The binder covered a broad surface of a MutT/NUDIX family protein from Planococcaceae, spanning strands rich in aromatic side chains, an acidic helix and the loops around them.

Target sequence: MEMSNWKGAAGVCINEKNEVLLVLQGVPGEEKKWTVPAGGIEGAETVEQCCTREFFEETGLSVRVIEKLSTRAGEYEDSKVSFEVVYFKVEVTGGEIVLHREDEWIADVAWKPIAEIRELEMTYPDDAELIESLAVQ

Starting minibinder, 89 residues: MKKYPFGDGPGGELIISQVLRKNPKLMRLLREVVGDKEEYVELVKEISNLLKKGFDIEEIEKTIKKVAKDEKLAEELIKVFKEQFKKYQ

Here is the predicted structure of the unmutated complex.
């Protein structure tokens, strides 16, 4: 059986203190790393709906999409599998941070100073440059 | 289009999340098919690595059968994985 395309969204949320909202997450039992809230499209939702749904599921915060920032896409070698992750700038519209202690995947949800982003152990280190570009002067 | 080793780039975590994290029945079966927490953690790590390398159901079946303490649970777990793979065809 062969897979086709994986499509998802990631949300970059920066507050007035130049902090980005990150989740510390990973496979149960492995060292967890920081990433922006993200996940795959479910059902017939749009990529924007995926972004807001995943952001809420992982953080407890309701957000709205402001603009598309970039798309990270690629094909995997020796397979018919490709992926596409659309990165959006989002802003909080409600809710509060919720950490579900029984969740084996997410260990923390926190605002992290962008100035310190390069010091964090991130799942995708290339996200740091994108996040830094969004800091408010 | 950029080419990656499977599991590299942002797609790898997407795959792991959609197949494992979003599937609580599957995660429960992974916990139950082995005898203790250390075996569970190792099994989840092995399955995650296989998923990052592609959706090779035969290798997943071999991995589960290698460590399973209960044949009926192993068969049920493999069935759930096969159903997951059909969703992504």
């Amino acid at each position: 059986m062969e897979m086709s395309n994986w499509k998802g969204a990631a949300g970059v949320c920066i507050n007035e203190k130049n902090e980005v909202l990150l989740v510390l997450q990973g496979v149960p039992g492995e060292e967890k790393k920081w990433t922006v809230p993200a996940g795959g499209i479910e059902g017939a939702e749009t990529v924007e709906q995926c972004c807001t749904r995943e952001f809420f599921e992982e953080t407890g915060l309701s957000v709205r999409v402001i603009e598309k920032l970039s798309t990270r896409a690629g094909e995997y070698e020796d397979s018919k599998v490709s992926f596409e992750v659309v990165y959006f700038k989002v802003e909080v519209t409600g809710g509060e941070i919720v950490l579900h202690r029984e969740d084996e995947w997410i260990a923390d949800v926190a605002w992290k100073p962008i100035a310190e982003i390069r010091e964090l152990e991130m799942t995708y280190p290339d996200d740091a440059e994108l996040i830094e570009s969004l800091a408010v002067q | 289009m950029k080419k990656y080793p499977f599991g590299d780039g942002p797609g790898g975590e997407l795959i792991i999340s959609q197949v494992l994290r979003k599937n609580p029945k599957l995660m429960r079966l992974l916990r139950e098919v082995v005898g203790d927490k250390e075996e569970y953690v190792e099994l989840v790590k092995e399955i995650s690595n296989l998923l990052k390398k592609g959706f090779d159901i035969e290798e997943i079946e071999k991995t589960i059968k290698k460590v399973a303490k209960d044949e009926k649970l192993a068969e049920e777990l493999i069935k759930v994985f096969k159903e997951q793979f059909k969703k992504y065809q």

All structures and outcomes here were computed from predicted complexes, and none was measured. Each round made substitutions in the running best, initially the starting binder.

Round 1 made P10→I + L14→K + Q89→K. P10 lay against target R72, F83, V85 and Y124, L14 met W6, G8 and G39, and Q89 grazed the target's N-terminus. No net effect on binding was predicted. K14 reached target Q25 and E58, while I10 kept only V85, so new polar contacts may have offset lost packing.

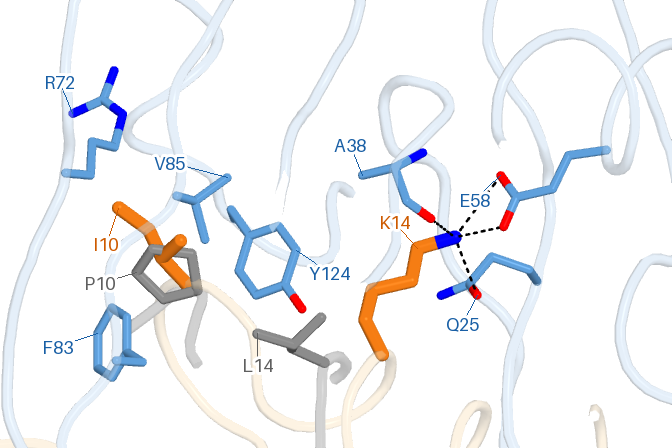
P10→I + L14→K near target Q25, E58, F83 and V85, with old side chains gray, new ones orange and target residues blue. In every panel, a dashed line is a polar contact in that particular model; a bond that most other predictions lack is treated as absent in the text.

Round 2 tried Y4→M + V44→I + S48→M. Y4 rested on target G74, Y76 and F83 and paired its backbone with E75 and E77; the other two touched target V27. Predicted recognition was poorer than in the running best. The pose shifted and M4 only brushed target Y76, while both V27 contacts survived. The aromatic ring probably anchored the binder's N-terminal loop.

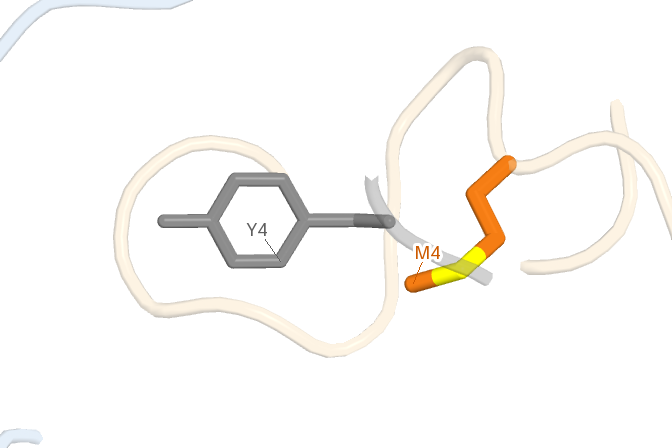
Y4→M, with the old binder laid onto the new pose.

In round 3, I15→E + R21→H replaced a contact with target W6 and an arginine that bridged target E58 and D103. Modelled binding trailed that of the running best. In a shifted pose, E15 scarcely reached W6, and H21 hydrogen-bonded to D103 but formed neither salt bridge. Both the lost hydrophobic packing and the lost positive charge could have contributed.

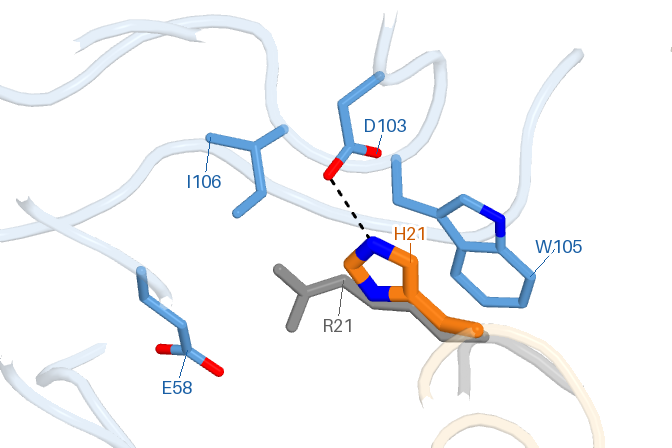
R21→H beside target E58, D103, W105 and I106.

Round 4 introduced P5→H + K22→R + V44→T. P5 skimmed target Y76 and E77, K22 paired with E42, E54 and E57, and V44 touched V27. The variant showed a computed loss in affinity. R22 kept the same salt bridges, while T44 moved to target P28 and binder V41 left target G29. Disturbed packing along that loop was a possible cause.

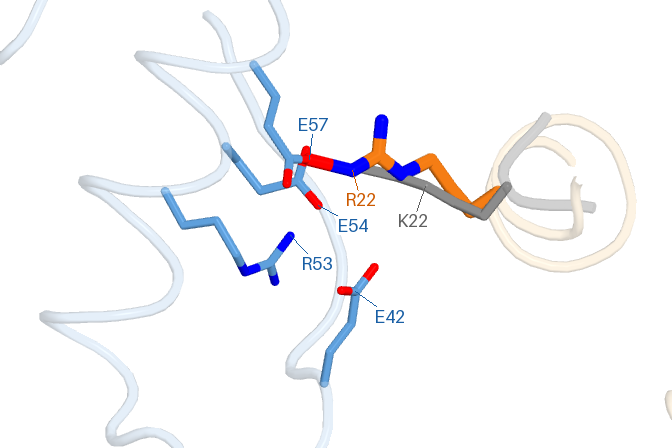
K22→R among target E42, R53, E54 and E57.

Round 5 made G9→S + E13→I, where G9 hovered near target F83 and Y124 and E13 leaned on T123 and Y124. Predicted binding was flat against the running best. S9 hydrogen-bonded to target Y76 and I13 retained the packing, suggesting that position 13 did not need its charge.

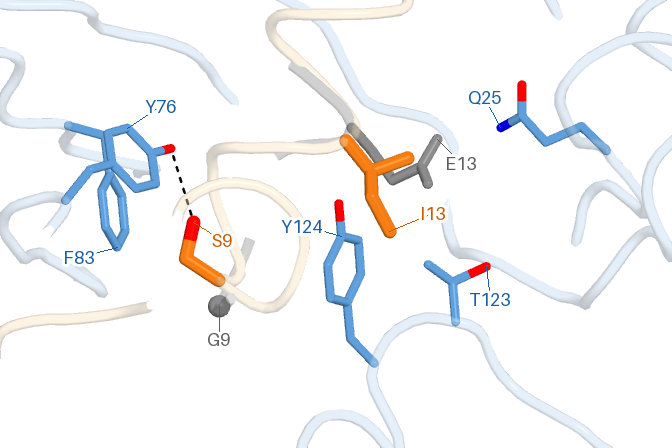
G9→S + E13→I near target Y76, F83, T123 and Y124.

In round 6, G11→F + V44→Y changed a glycine close to target Y76 and F83 and the valine on target V27. Impaired binding was predicted. F11 packed widely, on target R72, F83, V85, Y87 and Y124, but binder P10 lost R72 and Y44 moved to target P28. The added bulk may have displaced useful contacts.

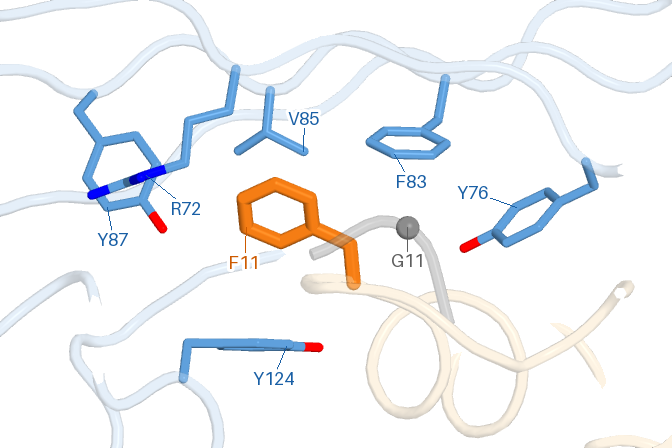
G11→F among target R72, Y76, F83, V85, Y87 and Y124.

Round 7 combined P5→E + I15→L + L29→I. Only I15, on target W6, had made a firm contact. Predicted recognition was far poorer than in the running best. The binder could not be placed reliably, leaving no contacts to explain the drop.

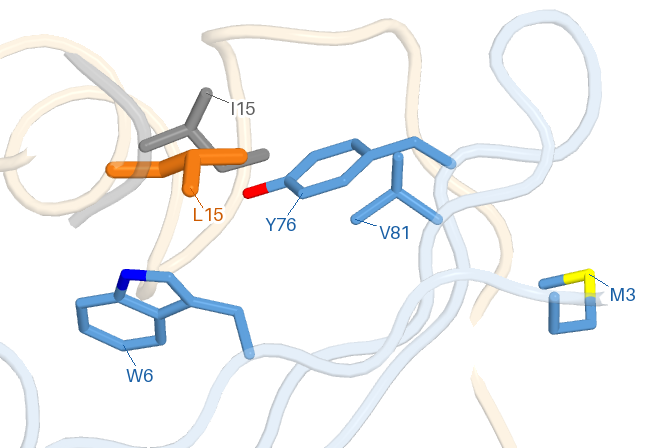
I15→L near target M3, W6, Y76 and V81.

Round 8 tried G9→M + I16→F + M27→W. G9 sat near target F83 and Y124, and both I16 and M27 touched target W105. Modelled binding fell far behind that of the running best, and no dependable arrangement emerged. All three residues grew, so crowding was plausible but unconfirmed.

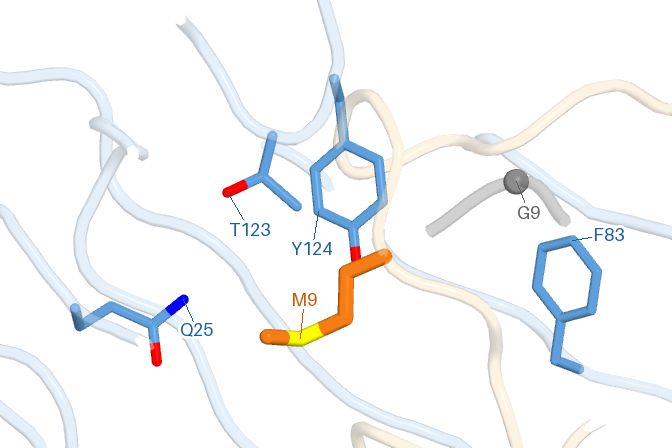
G9→M laid onto the earlier design's pose, near target Q25, F83, T123 and Y124.

In round 9, P5→K + M27→F altered the proline beside target Y76 and E77 and the methionine on target W105. Computed affinity was essentially unchanged. K5 stayed peripheral and F27 only grazed W105, while binder K22 gained a salt bridge to target E58, perhaps in compensation.

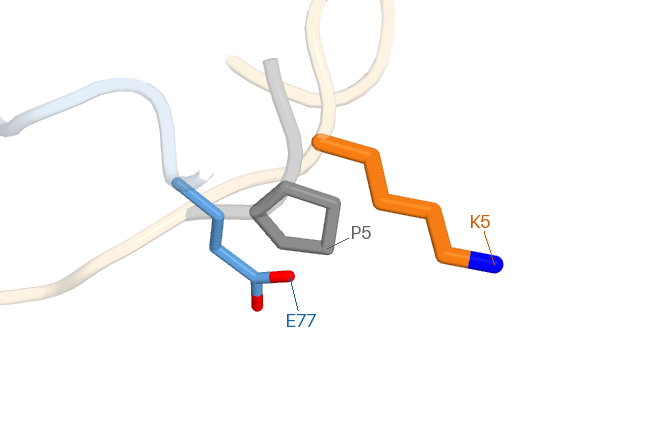
P5→K beside target E77.

Round 10 made P10→A + L14→D + K22→H, at residues that had met target F83 and Y124, W6, and the acidic helix, respectively. Predicted binding was sharply down, with no trustworthy pose. Adding an acid and removing a lysine probably suited this acidic surface poorly, though neither change was isolated.

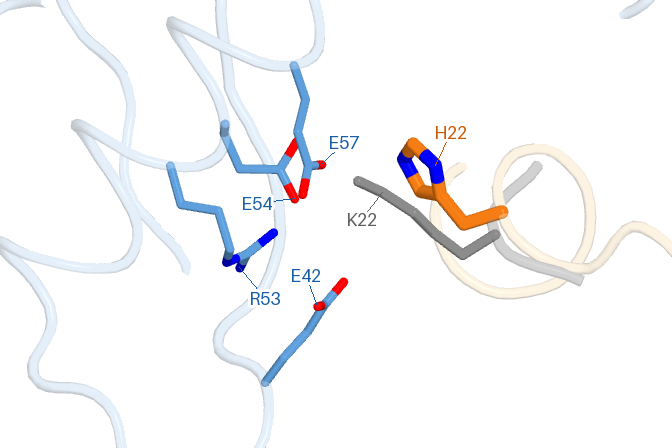
K22→H laid onto the earlier design's pose, among target E42, R53, E54 and E57.

Round 11 introduced G11→S + S48→K. G11 had skirted target Y76 and F83, and S48 had touched V27. No net effect on binding followed in the prediction. S11 hydrogen-bonded to target Y76 and K48 paired with target E30, but losses elsewhere, including the salt bridge from binder K3 to target E75, may have cancelled these gains.

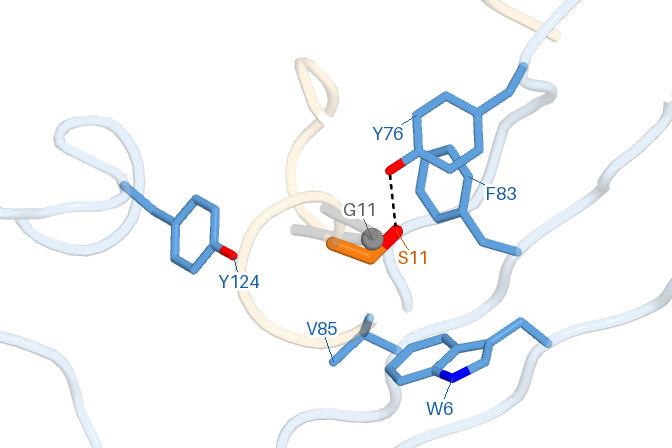
G11→S near target W6, Y76, F83, V85 and Y124.

Round 12 tried K3→L + P10→R + Y88→L. K3 paired with target E75, P10 sat by F83 and Y124, and Y88 covered W6. Predicted recognition about equalled that of the running best. The binder's first residues let go of E75, while L88 kept W6. R10 hydrogen-bonded to target T35 and Y87 and bridged to D127, possibly making up the difference.

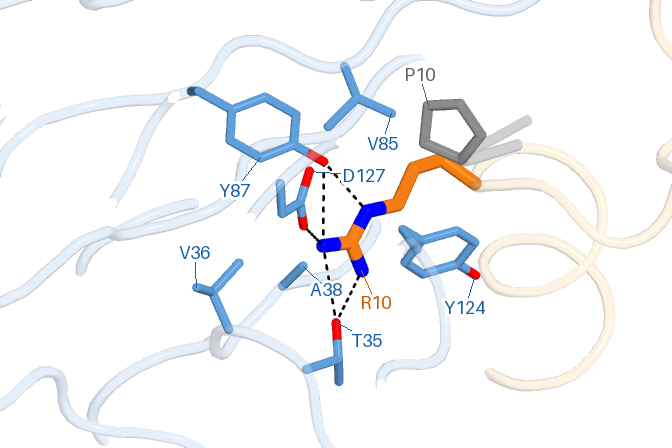
R10 from P10→R among target T35, V85, Y87, Y124 and D127.

In round 13, Q84→E + Y88→F changed a residue with no steady partner and the tyrosine on target W6. Modelled binding resembled that of the running best. E84 remained unengaged and F88 touched target W6 and V81, so the hydroxyl appeared dispensable.

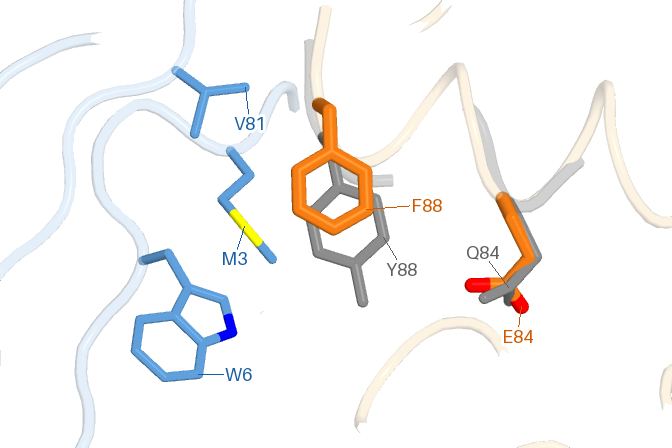
Q84→E + Y88→F near target M3, W6 and V81, with the old binder laid onto the new pose.

Round 14 combined L14→I + I15→V + Y40→N. L14 and I15 both pressed on target W6, and Y40 hydrogen-bonded to target E104. The computed loss in affinity was large, and the complex was too uncertain to interpret. Altered shape beside W6 or the shorter side chain at position 40 could have been responsible.

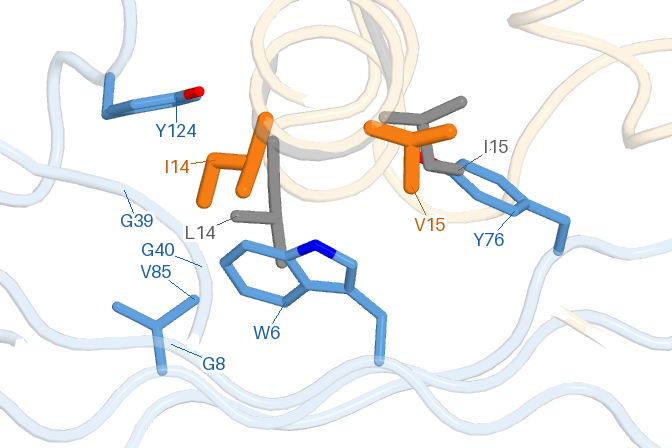
L14→I + I15→V near target W6, G8, G39 and Y76.

Round 15 made S17→R + V19→I. S17 had no stable contact, and V19 only brushed target W6. Predicted binding was up, and this variant became the running best. R17 formed a salt bridge with target E58, hydrogen-bonded to Q25 and the A38 backbone, and lay against W105. Since I19 had no steady partner, the long cationic side chain was the likelier contributor, though it was not tested alone.

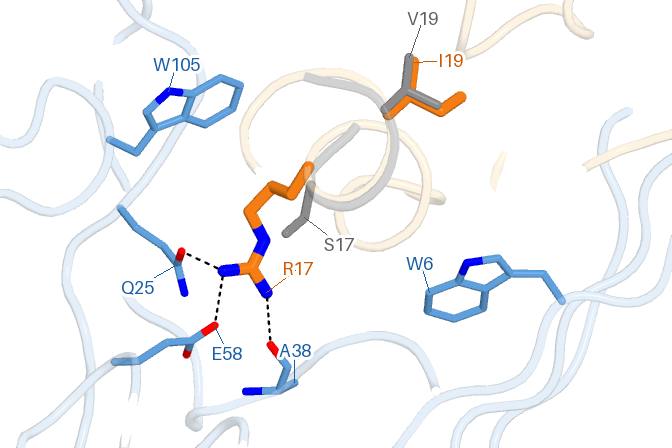
S17→R + V19→I near target W6, Q25, A38, E58 and W105.

Round 16 added P5→K + F6→P + F85→L to that design, in which F6 grazed target Y76 and the other two made no lasting contact. Enhanced binding was predicted, and all three were carried forward. K5 and P6 touched the target only lightly and L85 stayed clear, but binder K3 regained its salt bridge with target E75. A better-set loop or added positive charge may have helped; the contacts explained little.

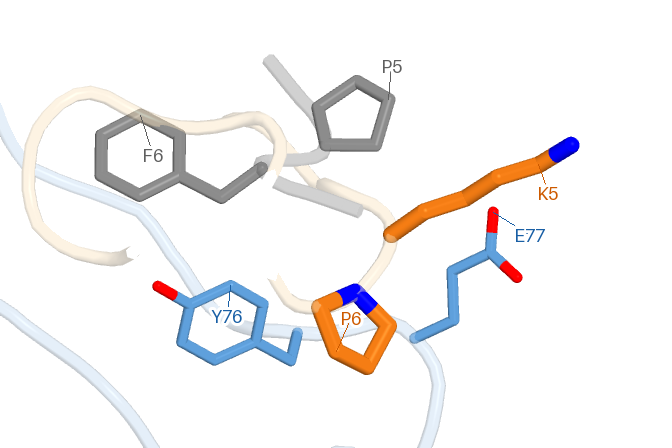
P5→K + F6→P beside target Y76 and E77, with the old binder laid onto the new pose.

In round 17, S48→V + K52→V replaced the serine on target V27 and a lysine now paired with target E30. Predicted recognition was far poorer than in the running best. The salt bridge vanished, V48 hardly reached V27, and binder E13 lost target T123 and Y124. Losing the charge pair may have loosened the binder beyond this loop.

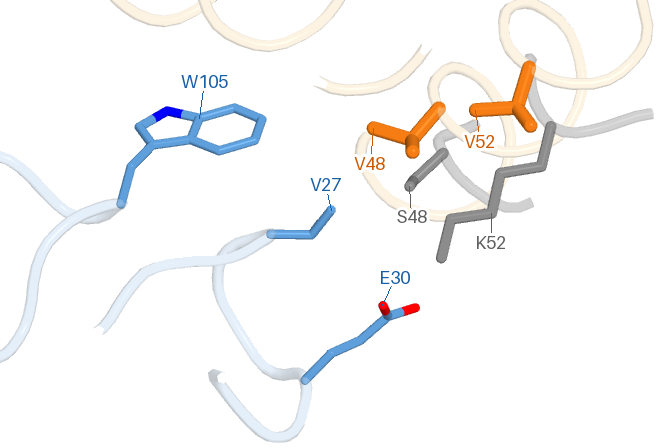
S48→V + K52→V near target V27, E30 and W105.

Round 18 tried G9→S + L20→Y, with G9 initially near target Y124 and L20 on target W105. Modelled binding resembled that of the running best. S9 hydrogen-bonded to target Y76 and Y124, and Y20 kept W105. Binder E13 lost its own bond to Y124, suggesting an even trade.

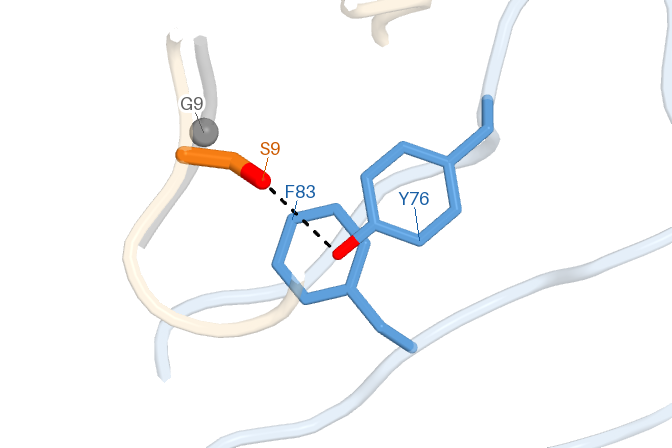
G9→S beside target Y76 and F83.

Round 19 made K3→G + E13→Y. K3 had paired with target E75, and E13 had contacted T123 and Y124. Computed affinity was about the same. Y13 reached target Q25, G26, V27 and W105, but the binder's N-terminus lost contacts with E75, which may have erased any benefit.

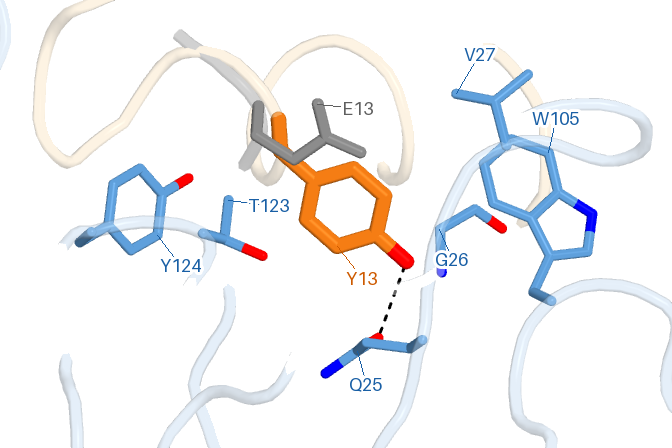
E13→Y among target Q25, G26, V27, W105, T123 and Y124.

The best design overall came from round 16 and carried P5→K + F6→P + S17→R + V19→I + F85→L. It was predicted to bind better than the start, with moderate confidence in its modelled interface.

Final sequence: MKKYKPGDGPGGELIIRQILRKNPKLMRLLREVVGDKEEYVELVKEISNLLKKGFDIEEIEKTIKKVAKDEKLAEELIKVFKEQLKKYQ

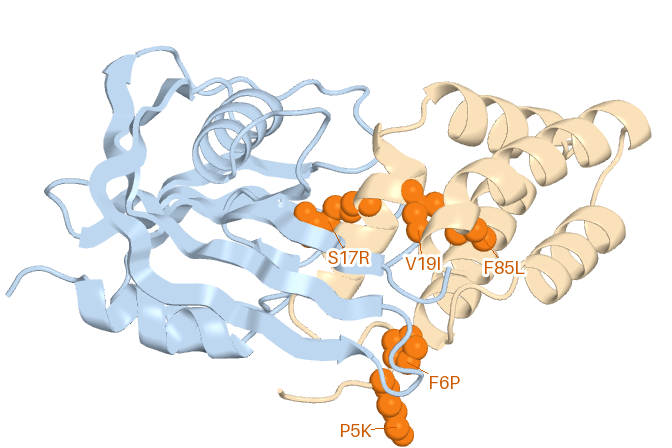
The final complex, with the target pale blue, the binder pale orange and side chains that differ from the start as orange spheres.

The predictions favored long, positively charged side chains on the binder's first helix. In the final model, R17 met target Q25 and W105, although its salt bridge to E58 did not persist. R21 paired with target D103, and K22 with target E42, E54 and E57. Further out, binder K3, R31 and K52 paired with target E75, E104 and E30, respectively, with K3 replaceable when other contacts were gained.

They also favored keeping the nonpolar framework: an aromatic Y4 along the target's strand edge, L14 and I15 on target W6, a large side chain at position 20 against target W105, and a compact V44 by target V27 and P28. Binder positions 10, 13 and 88 accepted quite different side chains, and position 14 accepted lysine, all without a predicted net gain.

The changes to avoid, judged only from combined substitutions, were acids at binder positions 14 and 15, large side chains at 9 and 11, and removal of the charge at 21, 22 or 52. Every variant that altered Y4, I15 or V44 was also predicted to bind less well, even when the replacement was chemically similar.